# Fitting a nanobody to a Vibrio S24 family peptidase

A protein surface that mixes hydrophobic side chains with exposed backbone poses a double problem. Covering the greasy parts releases water favorably, but burying backbone polar groups is costly unless they find new hydrogen-bond partners. Here a nanobody faces such a site on an S24 family peptidase from Vibrio.

Target: SAGGGFINEDGESIMVSSHFLPLLNSVRVETLIALRVHGDSMEPAISDEGIVFIDTADKKIIDGKVYVYKQADVLRVKRLEYSVNGLVIKSFNDRYSDERISKKDFDDFCVIGRVIYSINKL

Starting nanobody: EVQLVESGGGVVQPGGSLRLSCAASGSFFGILNGAWYRQAPGKQRELVALIINAIITDSADSVKGRFTISRVNAKDTVYLQMNSLRPEDTALYYCYMKLLLRRGVDRYWGQGTLVTVSS

Computed backbone of the complex, before any changes:
Amino acid sequence: SAGGGFINEDGESIMVSSHFLPLLNSVRVETLIALRVHGDSMEPAISDEGIVFIDTADKKIIDGKVYVYKQADVLRVKRLEYSVNGLVIKSFNDRYSDERISKKDFDDFCVIGRVIYSINKL
Amino acid sequence: EVQLVESGGGVVQPGGSLRLSCAASGSFFGILNGAWYRQAPGKQRELVALIINAIITDSADSVKGRFTISRVNAKDTVYLQMNSLRPEDTALYYCYMKLLLRRGVDRYWGQGTLVTVSS
């Protein structure tokens, strides 16, 4: 199965002012979310335990871009692209196979937003 | 069916402290963002403090160093610790959350809790 899920985490936040991360100035705070990635399916581009920043206003699928989506009760971070018969879900890590979703299964699938930045953990 | 319930407001002397709590209940998968806003009479509602997941926090310049937002995900609760309170902090304080639901993400507001700072 694909990795890169979101976990509801307890713990101390990274005490970082939004002014400290000026790269976020171009994205409205009201549309921004952040998630910790678990798993290696998006390595090397997005590391296990890395952080992704998501623009929830940007839900239109553009082939090859990275999105967070909800499928059933699981959040995942993957590349998405259209195919003739639906959608292809791709990992960056080539040890993981592409997944295909037919149009009839789209009701279980919900794009949360596009990943616009990541911070990798070494 | 999601509800946000604020508590912890009240009357306090200048220099005092209060801790506001906001508990989420209902059907959801987790808190994505939490925030506190305030609105004084005749003024626009303003963001006071924001927590994005358990990763990033920030606060308005007018309260920086005095107010701290935090959350305890196991209790579905976001907090605002308010120290060194001043009369200008008097306002109705509103909890805001962005929650992960079965069919996406949605925003929720509490009904507000009044904070009065007076001598």

All structures and outcomes here are computed, not measured. Numbering runs sequentially along each chain, without an antibody scheme, and residues belong to the nanobody unless marked as the target's. Each candidate is built on the running best and compared with it.

## Candidate 1: L32K

In CDR1, L32 rests against target I33. With lysine there, the nanobody is far less likely to bind, by the model. No reliable pose emerges, plausibly because a charge is a poor replacement for a hydrophobic contact. The starting design stays.

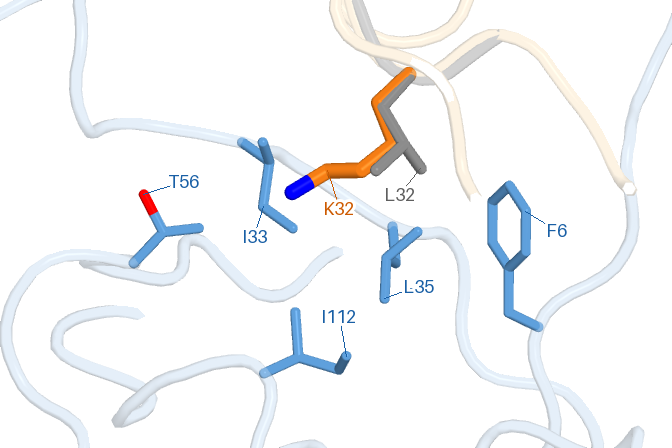
L32K is overlaid on the earlier pose near target I33, with the old side chain gray, the new one orange and target residues blue. Here and below, any dashes link polar atoms that lie close in one sampled model; only those that persist from model to model count as bonds in the text.

## Candidate 2: L50F

L50 in CDR2 touches target V29. The candidate ranks better and becomes the running best. Phenylalanine keeps that contact and may cover the valine more fully. In CDR3, R102 gains a salt bridge to target D108, and V105 reaches target T56.

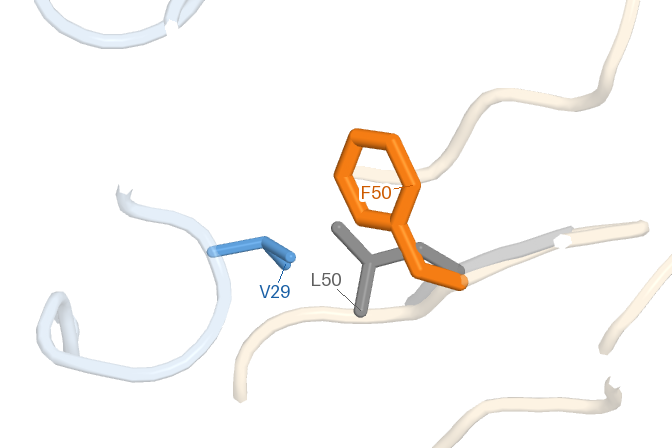
L50F is shown beside target V29.

## Candidate 3: I56M

I56 in CDR2 lies against target V16 and F53. The ranking is about the same, so the substitution is not kept. Methionine holds only target V16, while the R102 salt bridge and a hydrogen bond from A54 to target S13 disappear, apparently at little cost.

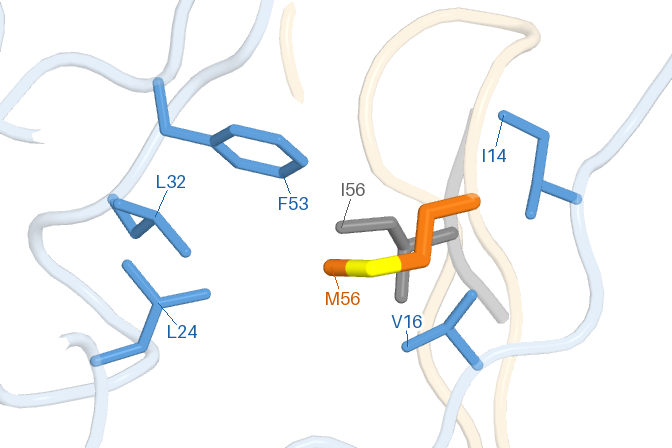
I56M appears among target V16, L24 and F53.

## Candidate 4: N53S + A54E + I55G

In CDR2, N53 hydrogen-bonds to the backbone of target A34, and the A54 backbone bonds to target S13. I55 pairs backbones with target I14 and nestles among target I14, A34, L35 and I51. This candidate ranks far worse and is dropped, with no trustworthy pose. Glycine is a reasonable suspect, since it removes a hydrophobic anchor and loosens the loop, but its effect is not isolated.

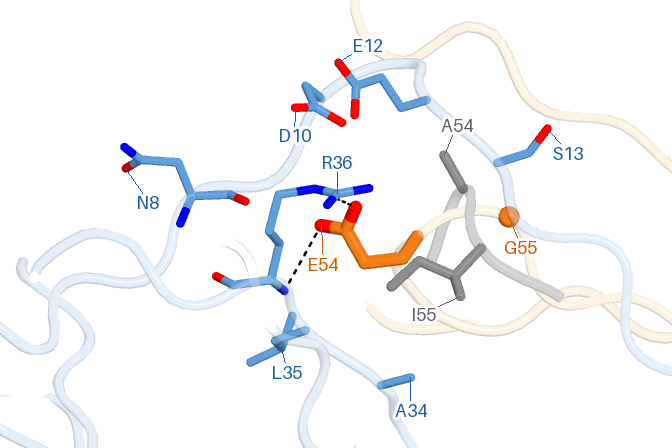
A54E and I55G are shown with target S13, A34 and L35.

## Candidate 5: N33S

N33 in CDR1 hydrogen-bonds to the backbone of target V29 and L32. By the model, serine makes binding far less likely, and asparagine stays. The complex has no dependable pose; perhaps serine is too short to fill the space or reach that backbone.

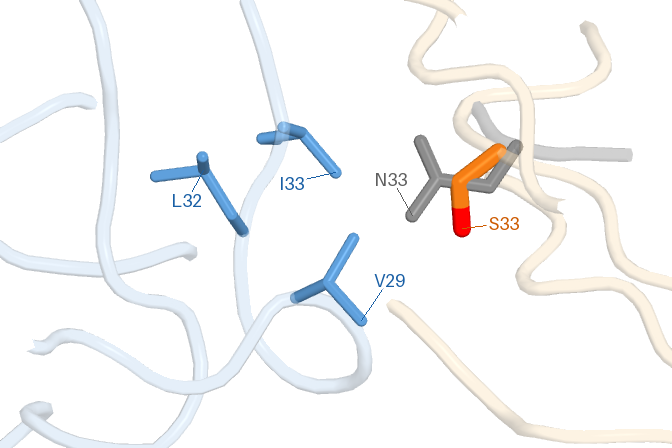
N33S sits near target V29, L32 and I33.

## Candidate 6: I52L + T57S

In CDR2, I52 contacts target I33 and A34, while T57 only grazes target S13 through V16. The pair ranks better, and both substitutions carry forward.

L52 now meets target A34 and F53. S57 hydrogen-bonds to target S13 and pairs backbones with target I14 and V16. Both substitutions remove branching next to the backbone, which may let the loop settle closer, though their contributions cannot be separated.

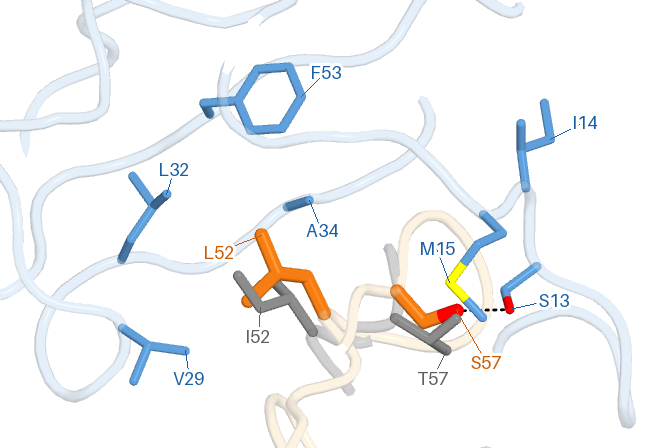
I52L + T57S is shown with target S13, I14, A34 and F53.

## Candidate 7: A54E + I56M + K98L

A54 touches target E9, and I56 contacts target V16 and F53. In CDR3, K98 leans on target T31 and bonds to the backbone of target E30. The result is more likely to bind, by the model, and becomes the running best.

The pose shifts. M56 spreads across target V16, S18, F20, L21 and F53, L98 meets target T31 and T56, and E54 makes only glancing contact. F50 reaches target L21, and I55 switches its backbone pairing from target I14 to V16. Broader hydrophobic coverage may explain the gain. Since I56M alone is neutral in candidate 3, any benefit from it seems to depend on its surroundings.

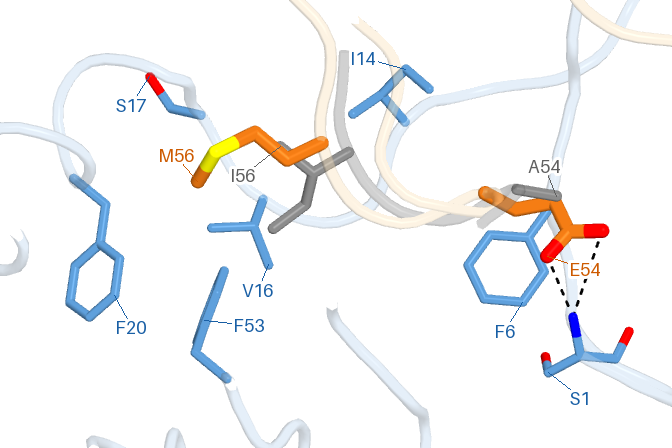
I56M and A54E appear with target I14, V16, F20 and F53.

## Candidate 8: L32K + N33M + N53S

L32 contacts target I33. N33 bonds to the backbone of target V29, E30 and L32, and N53 to that of target A34. The ranking is essentially unchanged, and the running best stands.

K32 keeps target I33 and adds a salt bridge to target E9, M33 rests on target V29, and S53 preserves the bond to target A34. The lysine that is so costly in candidate 1 is tolerated here, perhaps because its charge finds a partner.

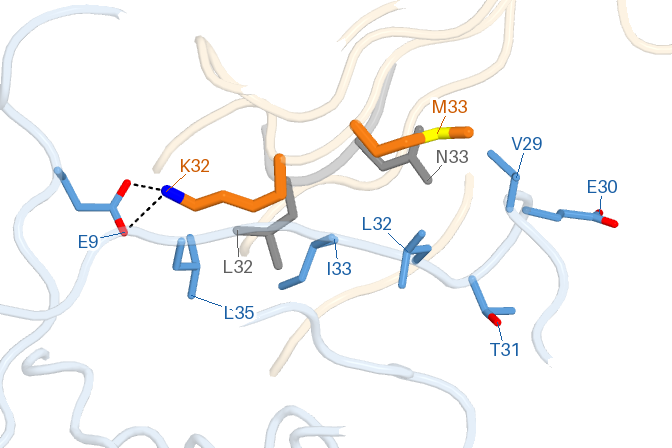
N33M and L32K are shown near target E9, V29 and I33.

## Candidate 9: E54G + G104V

E54 skims target E12 through M15, and G104 in CDR3 brushes target C110 and I112. The combination ranks worse and is set aside. G54 gains a backbone hydrogen bond to target S13, while V104 hardly reaches target C110. Elsewhere, V105 leaves target T56 and R107 stops packing against target E30, but other contacts form, so the cause is unclear.

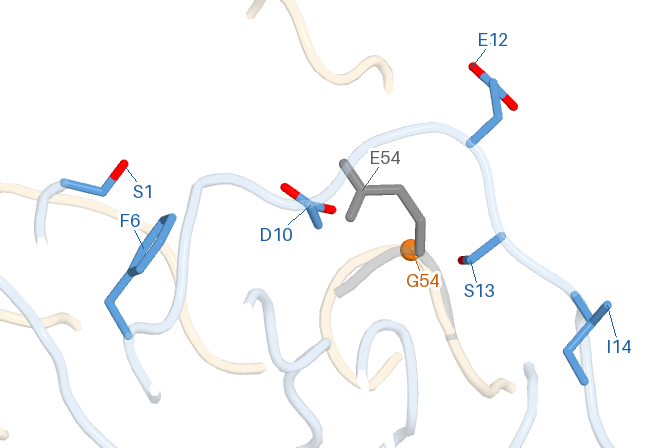
E54G is shown beside target E12, S13 and I14.

## Candidate 10: L98W

L98 sits against target T31 and T56. Tryptophan ranks far worse, so leucine remains. W98 touches target V29 and E30 and bonds to the target backbone, but F29 loses target K70 and D73, and L32 loses target I33. The large ring seems to win local contacts by displacing CDR1.

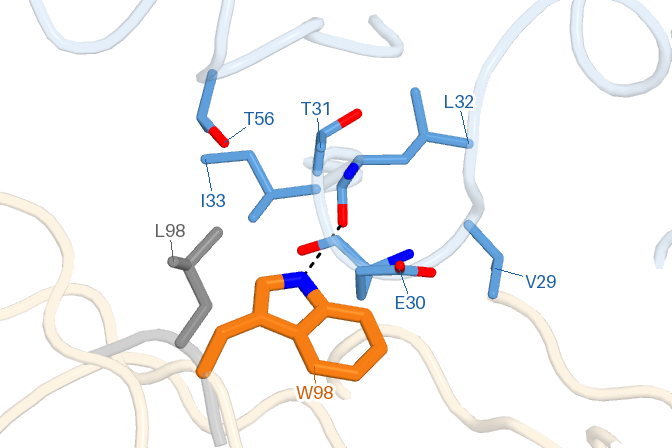
L98W appears with target V29, E30, T31 and T56.

## Candidate 11: E54V + L98S + R103K

E54 and the CDR3 residue R103 lie at the margins, near target E12 through M15 and target D107 and C110 respectively. L98 contacts target T31 and T56. The model finds binding far less likely, and nothing carries forward.

The pose moves, returning I55 to target I14 and separating F50 from target L21. V54 bonds through its backbone to target S13, while S98 and K103 scarcely touch the target. Losing leucine's packing may contribute, but the substitutions are not separated.

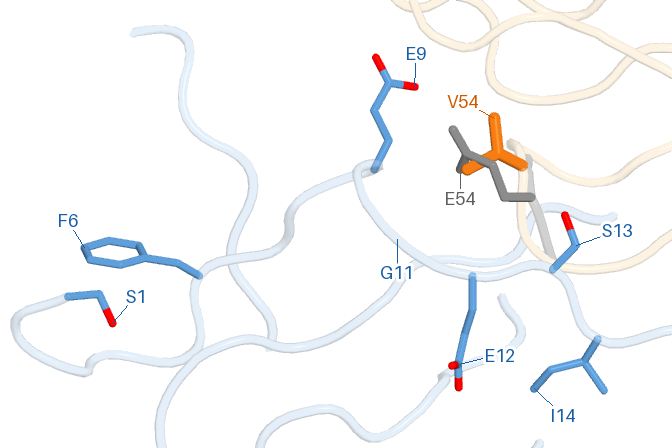
E54V is shown near target E12, S13 and I14.

## Candidate 12: N33K

N33 bonds to the backbone of target V29, E30 and L32. Lysine ranks worse and is not kept. It preserves those bonds and packs against target E30, yet R107 loses its packing there and L98 leaves target T56. Placing a charge in the interface may cost more than the hydrogen bonds repay.

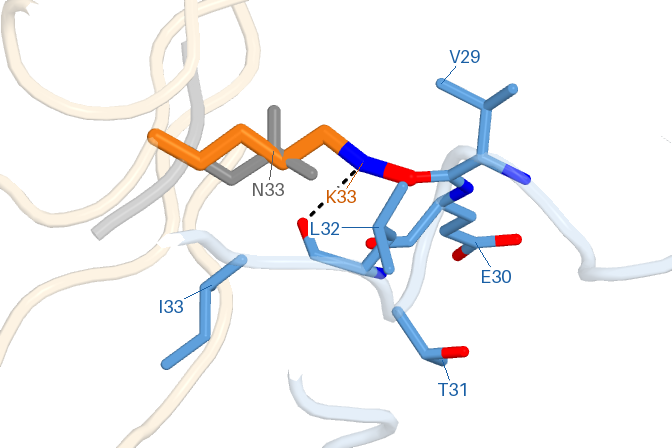
N33K lies alongside target V29, E30 and L32.

## Candidate 13: F50V + L52T

F50 covers target L21 and V29, and L52 contacts target L32 and A34. Binding becomes far less likely, by the model, and the pair is discarded. V50 retains only target V29, and T52 touches target I33. N53 loses its bond to target A34, I55 its pairing with target V16, and M56 its contact with target F20. The smaller side chains probably leave CDR2 poorly supported.

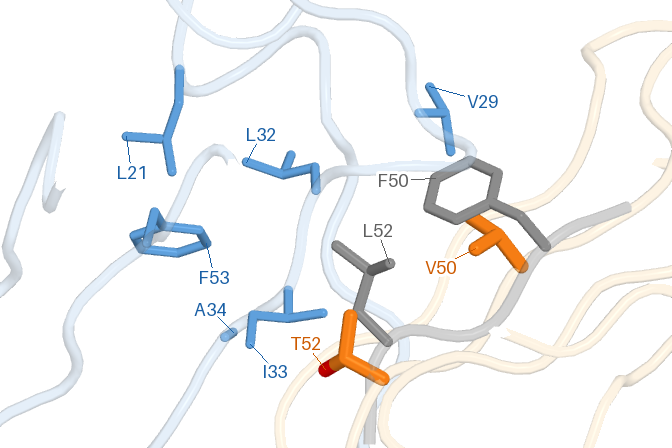
F50V + L52T is shown with target L21, V29, L32 and A34.

## Candidate 14: N33F + I51T

N33 engages the backbone of target V29, E30 and L32, while I51 in CDR2 has no consistent target contact. The candidate ranks far worse, leaving the running best in place.

F33 presses on target V29 and E30 without hydrogen bonds, and T51 likewise has no consistent contact. F50 loses target L21, and M56 loses target F20 and F53. The rigid ring may wedge the surfaces apart, although I51T could also disturb the nanobody's own packing.

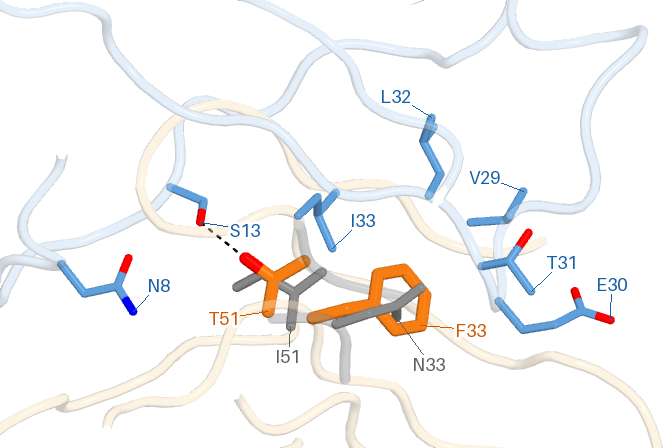
N33F + I51T appears near target S13, V29 and E30.

## Candidate 15: N33M

The substitution again replaces the asparagine that bonds to the backbone of target V29, E30 and L32. The candidate ranks about the same and is not adopted. M33 trades those bonds for contact with target V29, suggesting that flexible, uncharged packing can stand in for them. L98 and R107 lose the same contacts as with N33K, so those losses alone are unlikely to explain lysine's penalty.

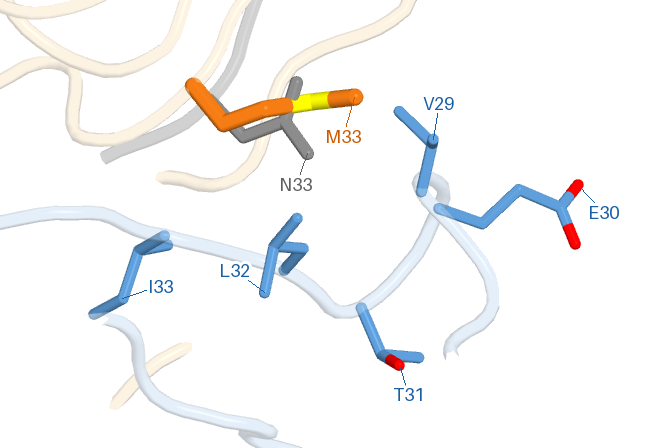
N33M is shown beside target V29, E30 and L32.

## The final design and what the target wants

Candidate 7 is the overall best. It carries L50F + I52L + A54E + I56M + T57S + K98L, ranks far better than the start and has a confidently predicted interface.

Final nanobody: EVQLVESGGGVVQPGGSLRLSCAASGSFFGILNGAWYRQAPGKQRELVAFILNEIMSDSADSVKGRFTISRVNAKDTVYLQMNSLRPEDTALYYCYMLLLLRRGVDRYWGQGTLVTVSS

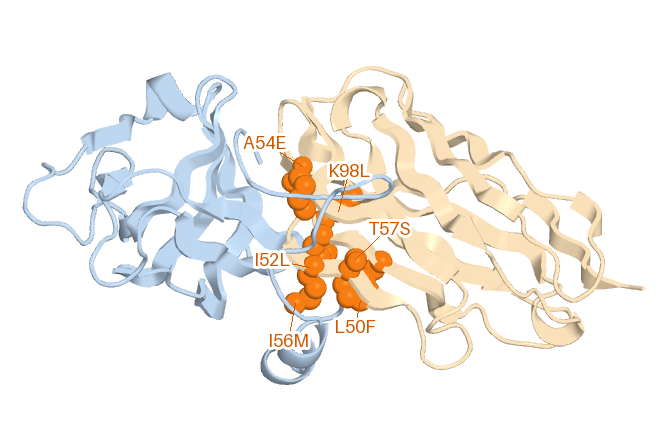
The whole final complex shows the target in pale blue and the nanobody in pale orange, with side chains that differ from the start as orange spheres.

The predictions favor a hydrophobic CDR2 that also pairs with the target's backbone. That means an aromatic ring at 50 over target L21 and V29, leucine at 52 against target L32 and A34, and isoleucine at 55 among target V16, A34, L35 and I51. A flexible nonpolar chain at 56 reaches target F20 and F53. Of the retained substitutions, only L50F shows a benefit on its own.

Around this core, the model favors leucine at 98 and either asparagine or methionine at 33. Leucine is the safer choice at 32, where tolerance of lysine depends on context. The predictions argue against serine or lysine at 33 and tryptophan at 98. With less certainty, because the evidence comes from combined substitutions, they also discourage phenylalanine at 33 and small side chains at 50, 52, 55 and 98.